# Mutating a minibinder against a B12-binding domain-containing protein

The target is a B12-binding domain-containing protein from the Terrabacteria group.

Target sequence: MAQQRKKIKVLLAQFPLETHSRGMFTVAGQLRDAGMEVVLIGNELPERVIETAIQEDVDVIGISTYCGGELALGSDLLKAAEEKGIKDSTVFLMGGIFPPKDIPKLKEMGFSNTFLSATREEIVSCIEKAVAEKRGAS

Starting binder: MSEEERDAELDKFLATPEMKEKVRRVSEELGGKESEEELIANIKNGVKMLGEKDPALLREYLSRMEEFVKETGDENADYQVDVIREYLKLQ

In silico complex, binder last:
Amino acid sequence: MAQQRKKIKVLLAQFPLETHSRGMFTVAGQLRDAGMEVVLIGNELPERVIETAIQEDVDVIGISTYCGGELALGSDLLKAAEEKGIKDSTVFLMGGIFPPKDIPKLKEMGFSNTFLSATREEIVSCIEKAVAEKRGAS
Amino acid sequence: MSEEERDAELDKFLATPEMKEKVRRVSEELGGKESEEELIANIKNGVKMLGEKDPALLREYLSRMEEFVKETGDENADYQVDVIREYLKLQ
Repeated sequence: MAQQRKKIKVLLAQFPLETHSRGMFTVAGQLRDAGMEVVLIGNELPERVIETAIQEDVDVIGISTYCGGELALGSDLLKAAEEKGIKDSTVFLMGGIFPPKDIPKLKEMGFSNTFLSATREEIVSCIEKAVAEKRGAS
Repeated sequence: MSEEERDAELDKFLATPEMKEKVRRVSEELGGKESEEELIANIKNGVKMLGEKDPALLREYLSRMEEFVKETGDENADYQVDVIREYLKLQ
């Protein structure tokens, strides 16, 4: 009951060398407008992202990637999440620009949704459904 | 080459008139939301973080960014291509 009424908390991050942060700031505003709490961090390696996710007790980790590294750093992120025991309780999303052939691989490793182009409503609805699913399964 | 020598050489590259002009144009395109100093710091930190973790991944990044610049003409990505190339040269 209390868990189901808790605000959704989202961590948004970029991996190193990502430069198109305006989109991430726009998404942060959209999520806040929808009633979510958003933690926004800079360009960080996967291990640091997971450390922050634990410290902030987030429901969702969203990664914005445009320049490559989605498979290698994405894999490192999910591996770190599993090692720290949060993989199953956390929703992992990836947005940005990456080869469509990578989408199945990203999903296999644990990114439940990927966004190449998405509206505010699509992103918000996706997060709400995914978090409800995780909260219902526990 | 020592890390200090590589940093110094990268700083010299970033201080060239050509790179200063590219950074200035990118800052203007972003409406001043990221200053020239912030842009320089971000790219330096990024190439070092990724280069220390996995130089082969940094080369993959370079290849992907070169394709992106060719397709779009994105000047921010073009600036980053130049810096990544210089970083890799200094290794």

The structures and binding effects below may be plausible, but all are computed and none is measured.

## Trial 1: Met49→Lys/Arg64→Lys/Asp74→Phe

The binder's Met49 rests on target Pro16 and Glu44, its Arg64 lies against Gly68 and Pro99 and pairs with Glu70, and its Asp74 grazes His20. This variant is predicted to bind about as well as the starting design, which remains the running best.

Lys49 forms a salt bridge with target Glu44 and Phe74 settles on Tyr66 and Ile97, but Lys64 loses the Glu70 pairing. Gains and losses may cancel.

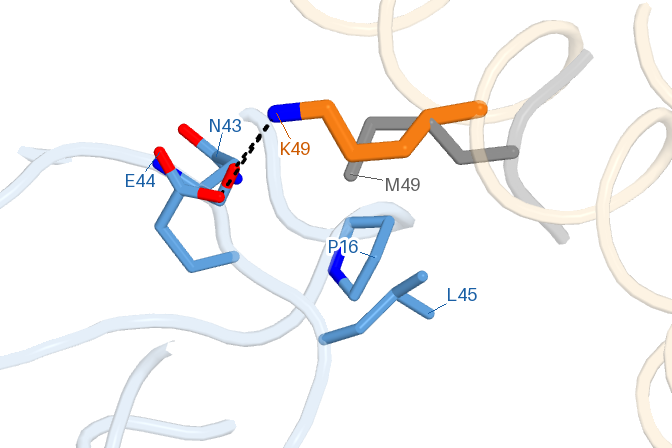
Met49→Lys beside target Pro16, Asn43, Glu44 and Leu45, with the old side chain gray, the new one orange and target residues blue. The close-ups each come from a single predicted structure, whose polar contacts are dashed; the text counts only contacts that most of the models share.

## Trial 2: Lys53→Tyr

Lys53, in the binder's third helix, lies on target Leu45 and Leu73 and forms salt bridges with Glu47 and Asp76. Computationally, Lys53→Tyr strengthens binding by a wide margin, and it becomes the running best.

Tyr53 keeps both leucine contacts and hydrogen-bonds to target Asp76. A ring probably covers this greasy patch better than a flexible, charged chain. The binder also shifts, bringing its Leu30 and Glu34 against target His20 and its Lys33 against Arg22, which may contribute.

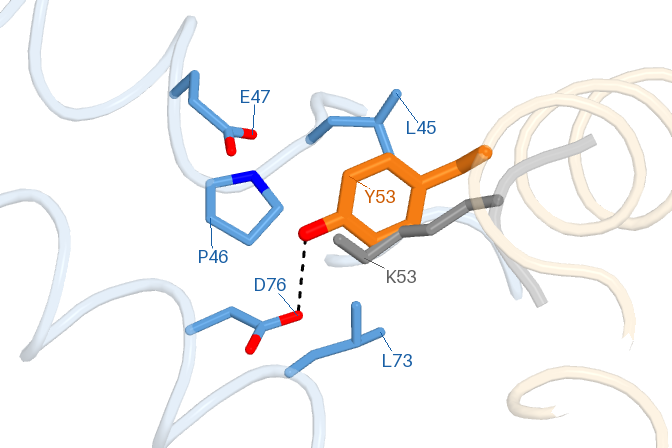
Lys53→Tyr among target Leu45, Glu47, Leu73 and Asp76.

## Trial 3: Phe68→Asn

Phe68, in the binder's fourth helix, nestles against target Cys67, Ile97, Phe98 and Pro99. The complex bearing Phe68→Asn is likely much looser than with the running best, so the mutation is dropped.

Asn68 makes no lasting contact. A small polar amide seems a poor substitute for a large ring on this hydrophobic surface.

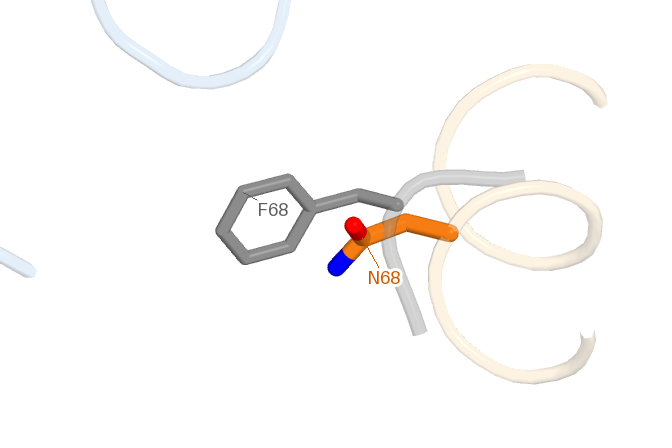
Phe68→Asn, with the old binder overlaid on the new pose and no target residue near enough to draw.

## Trial 4: Gly46→Trp/Tyr53→Val/Tyr79→His

Binder Gly46 skims target Pro16 and Leu17, Tyr53 covers the two leucines, and Tyr79 hydrogen-bonds to target Thr19. Introduced into the running best, these mutations produce a large predicted loss in binding and are discarded.

No reliable placement of the binder emerges, leaving no contacts to interpret. Tryptophan could crowd the interface and valine could fall short of the leucines, but both are guesses.

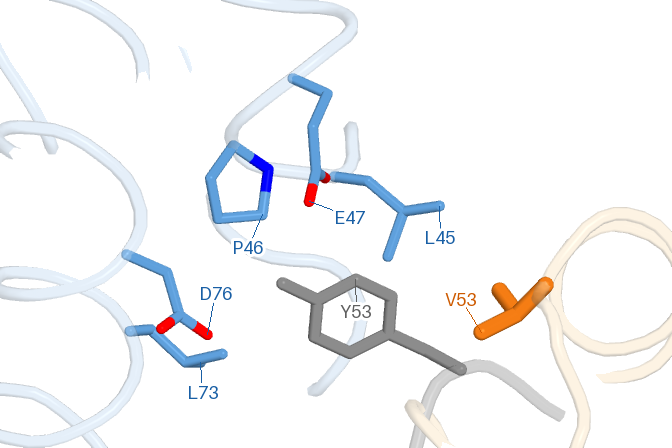
Tyr53→Val with target Leu45, Glu47, Leu73 and Asp76.

## Trial 5: Glu34→Ser/Glu38→Ser/Met49→Ala

Glu34, in a binder loop, touches target His20 and Arg22 and hydrogen-bonds to the backbone of Ser21 and Arg22. Binder Glu38 pairs with Arg22, and Met49 contacts target Pro16, Glu44 and Leu45. In this variant, the binder's modelled hold is far weaker, and the running best stands.

Neither serine keeps a contact, Ala49 only brushes the target, and the binder shifts. All three replacements may simply be too short.

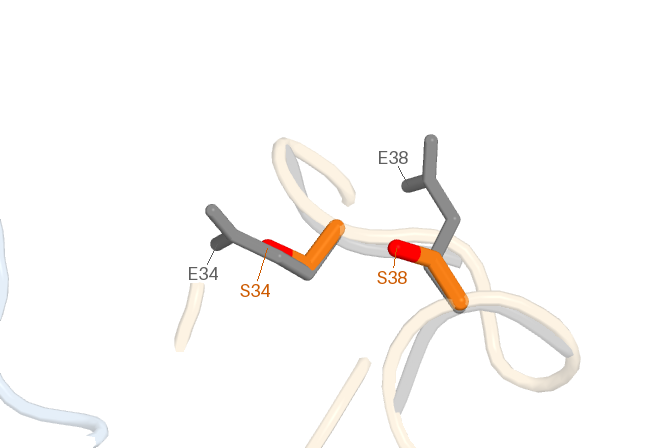
Glu34→Ser/Glu38→Ser, with the old binder overlaid on the new pose and no target residue within drawing range.

## Trial 6: Leu30→Ile/Tyr53→Arg/Leu58→Val

Binder Leu30 leans on target His20, Tyr53 sits on Leu45 and Leu73, and Leu58 grazes Leu17. The variant is predicted to be a weaker binder than the running best and is set aside.

Arg53 restores salt bridges to target Glu47 and Asp76 but leaves Leu73. Ile30 loses His20, and Val58 has no steady partner. This fits packing mattering more than charge at binder position 53, though the other mutations could be responsible.

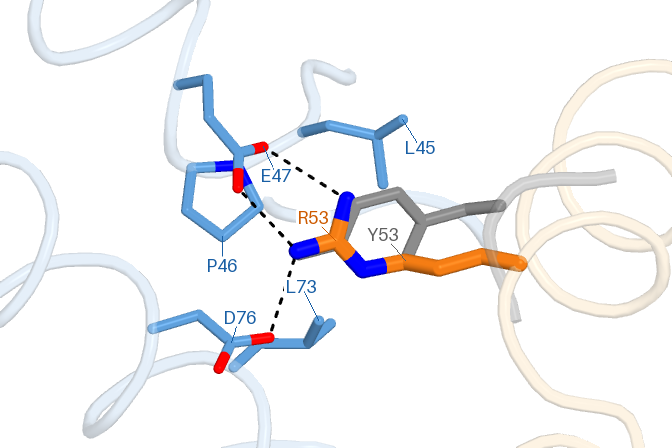
Tyr53→Arg near target Leu45, Glu47, Leu73 and Asp76.

## Trial 7: Lys33→Phe/Glu34→Tyr/Tyr53→Lys

The binder's Lys33 and Glu34 engage target Arg22 and its neighbors, while Tyr53 covers the leucine patch. The calculations predict that this combination weakens binding, so it is not kept.

The binder docks differently, with both new rings on target Ile97, Tyr34 also on Tyr66, and Lys53 out of contact. The new packing apparently cannot replace the old arrangement.

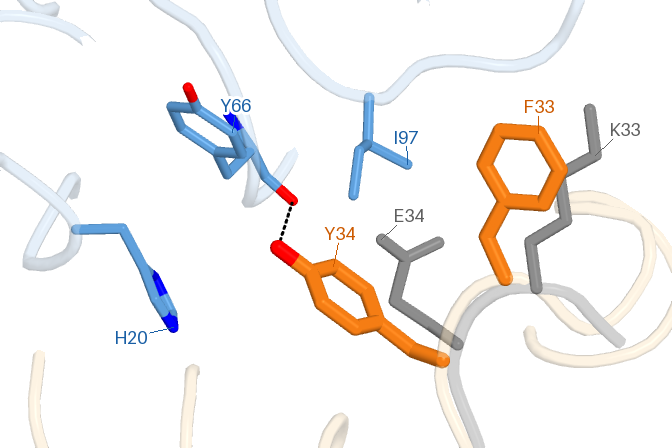
Lys33→Phe/Glu34→Tyr with target His20, Tyr66 and Ile97, the old binder overlaid on the new pose.

## Trial 8: Glu38→Lys

Glu38, in the binder's third helix, forms a salt bridge with target Arg22. The complex bearing Glu38→Lys is likely about as tight as with the running best, which stays in place.

Lys38 hydrogen-bonds to target Ser21 instead. The salt bridge appears replaceable, perhaps because another long polar side chain can find its own partner.

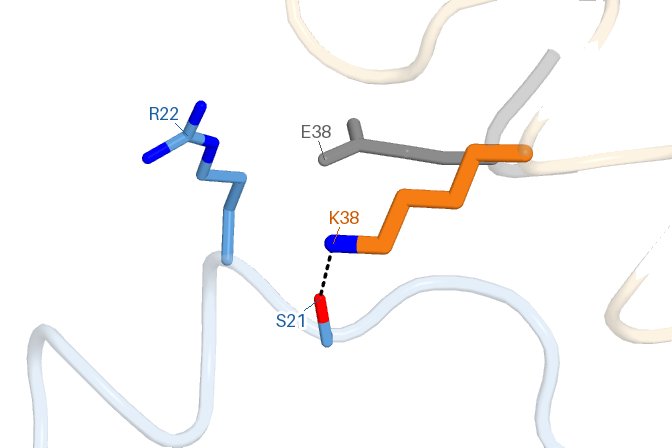
Glu38→Lys beside target Ser21 and Arg22.

## Trial 9: Leu30→Met/Glu34→Pro/Ile43→Val

Binder Leu30 and Glu34 both contact target His20, and binder Ile43 rests on Thr19. Introduced into the running best, the three mutations produce a computed loss in binding and go no further.

Met30 makes a backbone hydrogen bond to target Arg22, but Pro34 and Val43 make only glancing contacts. The binder shifts and its Leu39 and Asn42 lose target Thr19, suggesting that this whole edge loosens.

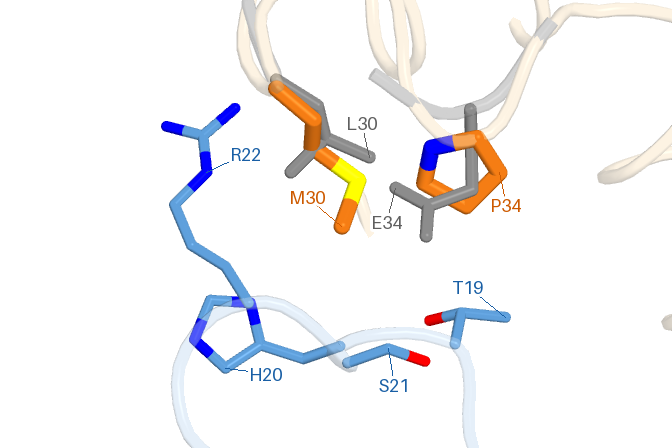
Leu30→Met/Glu34→Pro by target Thr19, His20, Ser21 and Arg22, the old binder overlaid on the new pose.

## Trial 10: Glu71→Leu

Glu71, in the binder's fourth helix, pairs with target Lys101. In the Glu71→Leu variant, the binder's predicted hold is weaker, so glutamate stays.

Leu71 finds no partner, and the binder moves, losing contacts with target His20 and Arg22. The charge pair may help keep it aligned, which leucine cannot do.

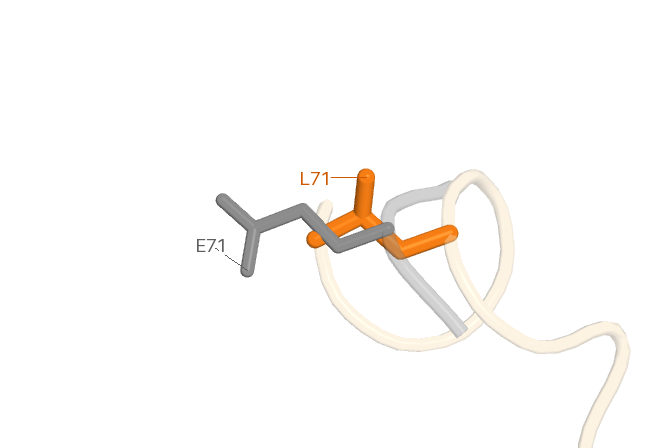
Glu71→Leu, with the old binder overlaid on the new pose and no target residue close enough to show.

## Trial 11: Glu34→Ile/Leu39→Tyr/Val47→Ile

Binder Glu34 bonds to the target backbone at Ser21 and Arg22, Leu39 contacts Thr19, and Val47 brushes Leu17. This variant is modelled as a much weaker binder than the running best and is dropped.

Tyr39 still touches target Thr19 and Ile47 sits more fully on Leu17, but Ile34 is out of contact and the binder shifts. Losing glutamate's hydrogen bonds is one possible cause.

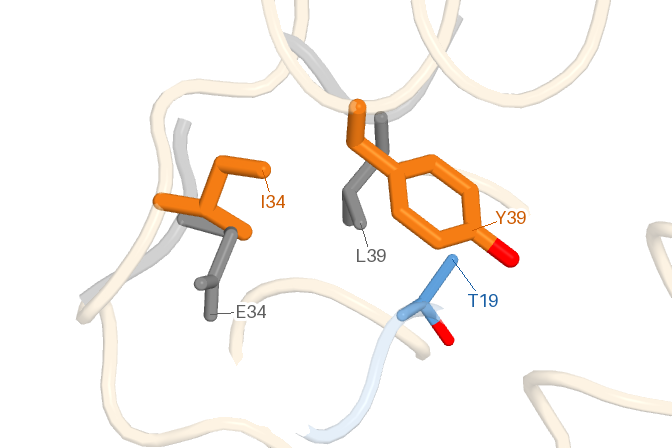
Glu34→Ile/Leu39→Tyr with target Thr19, the old binder overlaid on the new pose.

## Trial 12: Phe68→Met

Binder Phe68 occupies the patch formed by target Cys67, Ile97, Phe98 and Pro99. Computationally, Phe68→Met weakens binding, and phenylalanine is retained.

Met68 forms no stable contact, though the predicted penalty is smaller than with asparagine. Hydrophobicity alone seems insufficient, and the patch probably favors a broad, rigid ring.

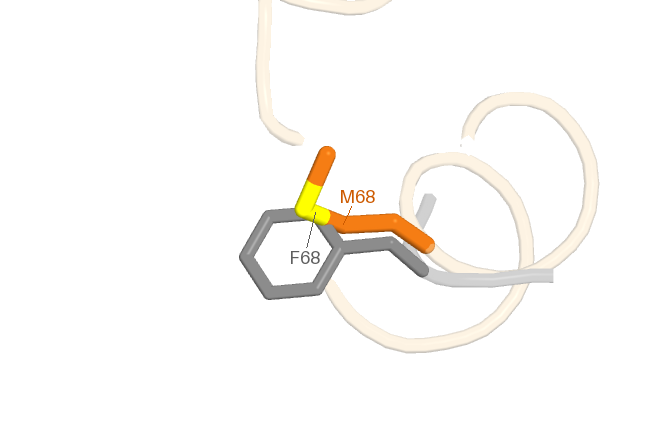
Phe68→Met, with the old binder overlaid on the new pose and no target residue near enough to appear.

## Trial 13: Glu38→Ala

Binder Glu38 pairs with target Arg22. The complex bearing Glu38→Ala is likely looser than with the running best, so the mutation is left out.

Ala38 has no steady target contact. Since lysine is tolerated here, the position seems to need reach and a polar tip more than a particular charge.

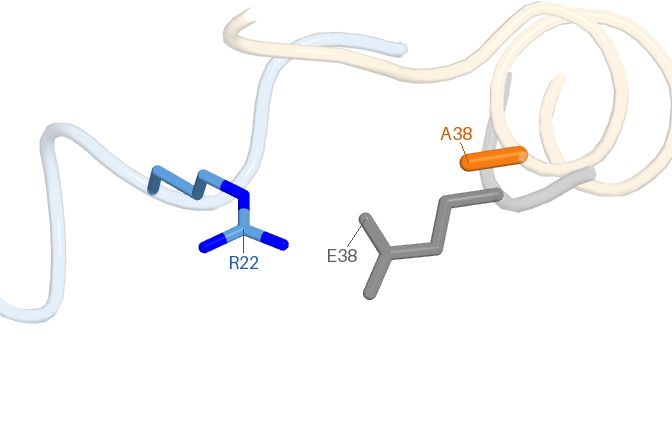
Glu38→Ala next to target Arg22.

## Trial 14: Lys33→Gln/Tyr61→Val/Arg85→Lys

Binder Lys33 contacts target Arg22, Tyr61 spreads over Leu17 and the Tyr66–Gly69 stretch, and Arg85 has no regular target partner. Introduced into the running best, these mutations produce a predicted gain in binding, and all three carry forward.

Gln33 keeps the packing and backbone hydrogen bond with target Arg22 while removing a positive charge beside it, which may ease repulsion. Val61 touches only target Gly68, and Lys85 remains unpartnered. The contacts alone do not explain the gain, and no single mutation can be credited.

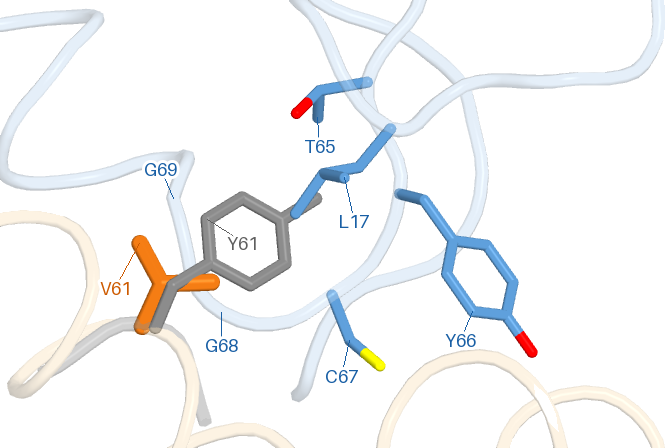
Tyr61→Val with target Leu17, Tyr66, Cys67, Gly68 and Gly69.

## Trial 15: Glu34→Pro

Binder Glu34 still lies against target His20 and Arg22 and bonds to the backbone of Ser21 and Arg22. In the Glu34→Pro variant, the binder's computed hold is weaker, and the running best is unchanged.

Pro34 just grazes target Thr19, and the neighboring Gln33 lets go of Arg22. Proline lacks glutamate's hydrogen-bonding side chain and may also reshape the loop.

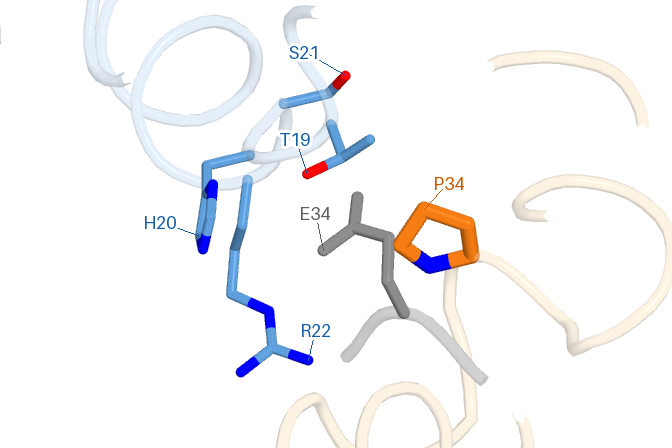
Glu34→Pro alongside target Thr19, His20, Ser21 and Arg22.

## Trial 16: Gly46→Thr/Leu57→Val/Phe68→Ser

Binder Gly46 skims target Pro16 and Leu17, Leu57 rests on Ala72 and Leu73, and Phe68 covers Cys67, Ile97 and Pro99. This variant is expected to bind far more weakly than the running best and is discarded.

The binder adopts another orientation, with Thr46 on target Leu17 and Thr19, Val57 on Pro16 and Ser68 on Ala72. Losing the Phe68 ring is a likely contributor, given the single mutations there.

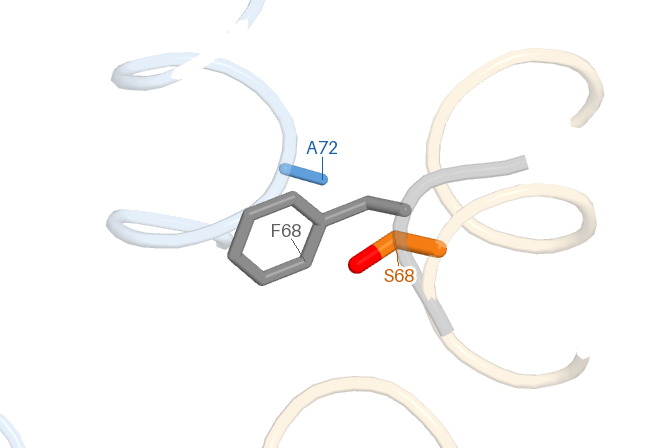
Phe68→Ser near target Ala72, the old binder overlaid on the new pose.

## Trial 17: Leu50→Ile/Tyr53→His/Asn76→Glu

Binder Leu50 contacts target Leu17 and Leu73, Tyr53 contacts Leu45, Leu73 and Asp76, and Asn76 brushes Tyr66. The calculations predict that this set strengthens binding, making it the running best.

Ile50 lies on target Pro16 and Leu17, while His53 keeps a ring on Leu45. Glu76, in the binder's fifth helix, hydrogen-bonds to target Thr19 and His20 and packs against Tyr66, while binder Glu34 loses its His20 contact and its bonds to the target backbone. The longer Glu76 may take over anchoring this region, although its effect is not isolated.

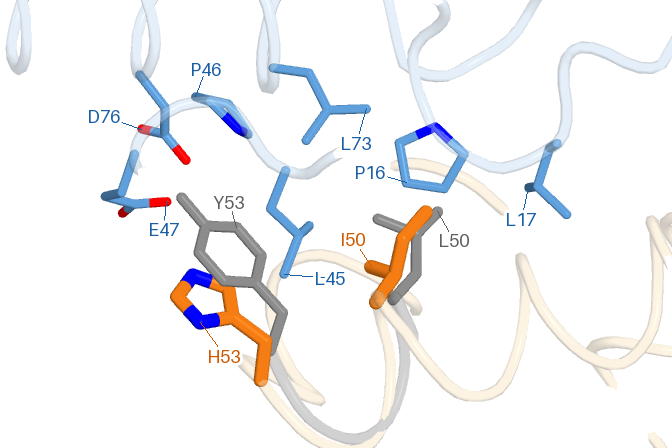
Leu50→Ile/Tyr53→His with target Pro16, Leu17, Leu45, Leu73 and Asp76.

## Trial 18: Met65→Trp/Phe68→Ala/Glu76→Thr

Binder Met65 rests on target Tyr66 and Cys67, Phe68 fills its hydrophobic patch, and Glu76 bonds to Thr19 and His20. The complex bearing these mutations is likely much looser than with the running best, so none is kept.

Trp65 adds contacts with target Leu17 and Gly68, but Ala68 retains only Cys67 and Thr76 loses its partners. Extra bulk at 65 apparently cannot offset those losses.

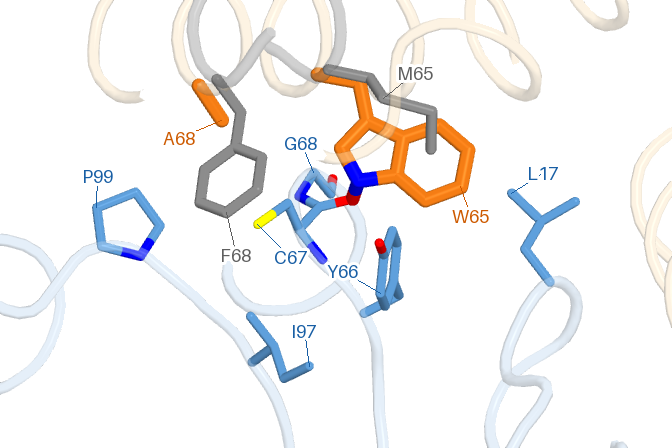
Met65→Trp/Phe68→Ala among target Leu17, Tyr66, Cys67, Ile97 and Pro99.

## Trial 19: Leu39→Ser/Gly46→Phe/Asp74→Ser

Binder Leu39 touches target Thr19, Gly46 skims Pro16 and Leu17, and Asp74 hydrogen-bonds to Tyr66. Introduced into the running best, this trio produces a predicted loss in binding and is not adopted.

Phe46 packs against target Pro16, Leu17 and Asn43, but both serines lose contact, and binder Asp54 now sits near the like-charged target Asp76. Any of these changes could contribute.

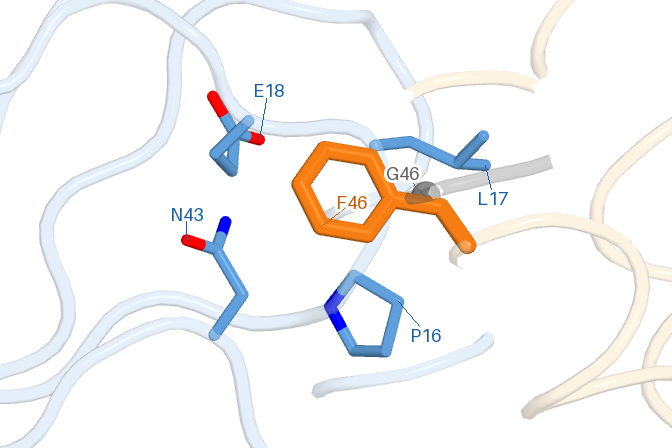
Gly46→Phe beside target Pro16, Leu17, Glu18 and Asn43.

## The best design and what the target wants

The best design comes from trial 17 and differs from the start by Lys33→Gln/Leu50→Ile/Lys53→His/Tyr61→Val/Asn76→Glu/Arg85→Lys. It is predicted to bind far more strongly, with a confidently modelled interface.

Final binder: MSEEERDAELDKFLATPEMKEKVRRVSEELGGQESEEELIANIKNGVKMIGEHDPALLREVLSRMEEFVKETGDEEADYQVDVIKEYLKLQ

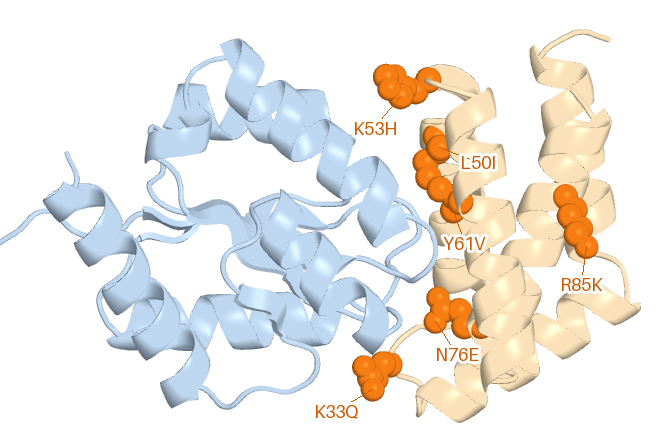
The whole final complex, with the target pale blue, the binder pale orange and side chains that differ from the start as orange spheres.

The predictions most clearly favor rings at two binder positions: phenylalanine at 68, against target Cys67, Ile97 and Pro99, and tyrosine or histidine at 53, over target Leu45. Hydrophobic binder residues fill out the interface, with Met49 and Ile50 around target Pro16, Leu39 and Ile43 on Thr19, Leu57 on Ala72 and Leu73, and Met65 on Tyr66 and Cys67.

For polar contacts, they favor a long polar side chain at binder position 38 and glutamate at 71. The best design also sets Gln33 against target Arg22, Arg64 against Glu70 and Asp102, and Asp74 and Glu76 around Tyr66, with Glu76 reaching Thr19 and His20. These four are only ever changed alongside other mutations, so their individual worth is less certain.

The predictions argue against giving up the ring at binder position 68, or placing proline at 34, alanine at 38 or leucine at 71. More tentatively, they disfavor trading the ring at 53 for a positive charge, and enlarging Gly46, which is only tested in combination.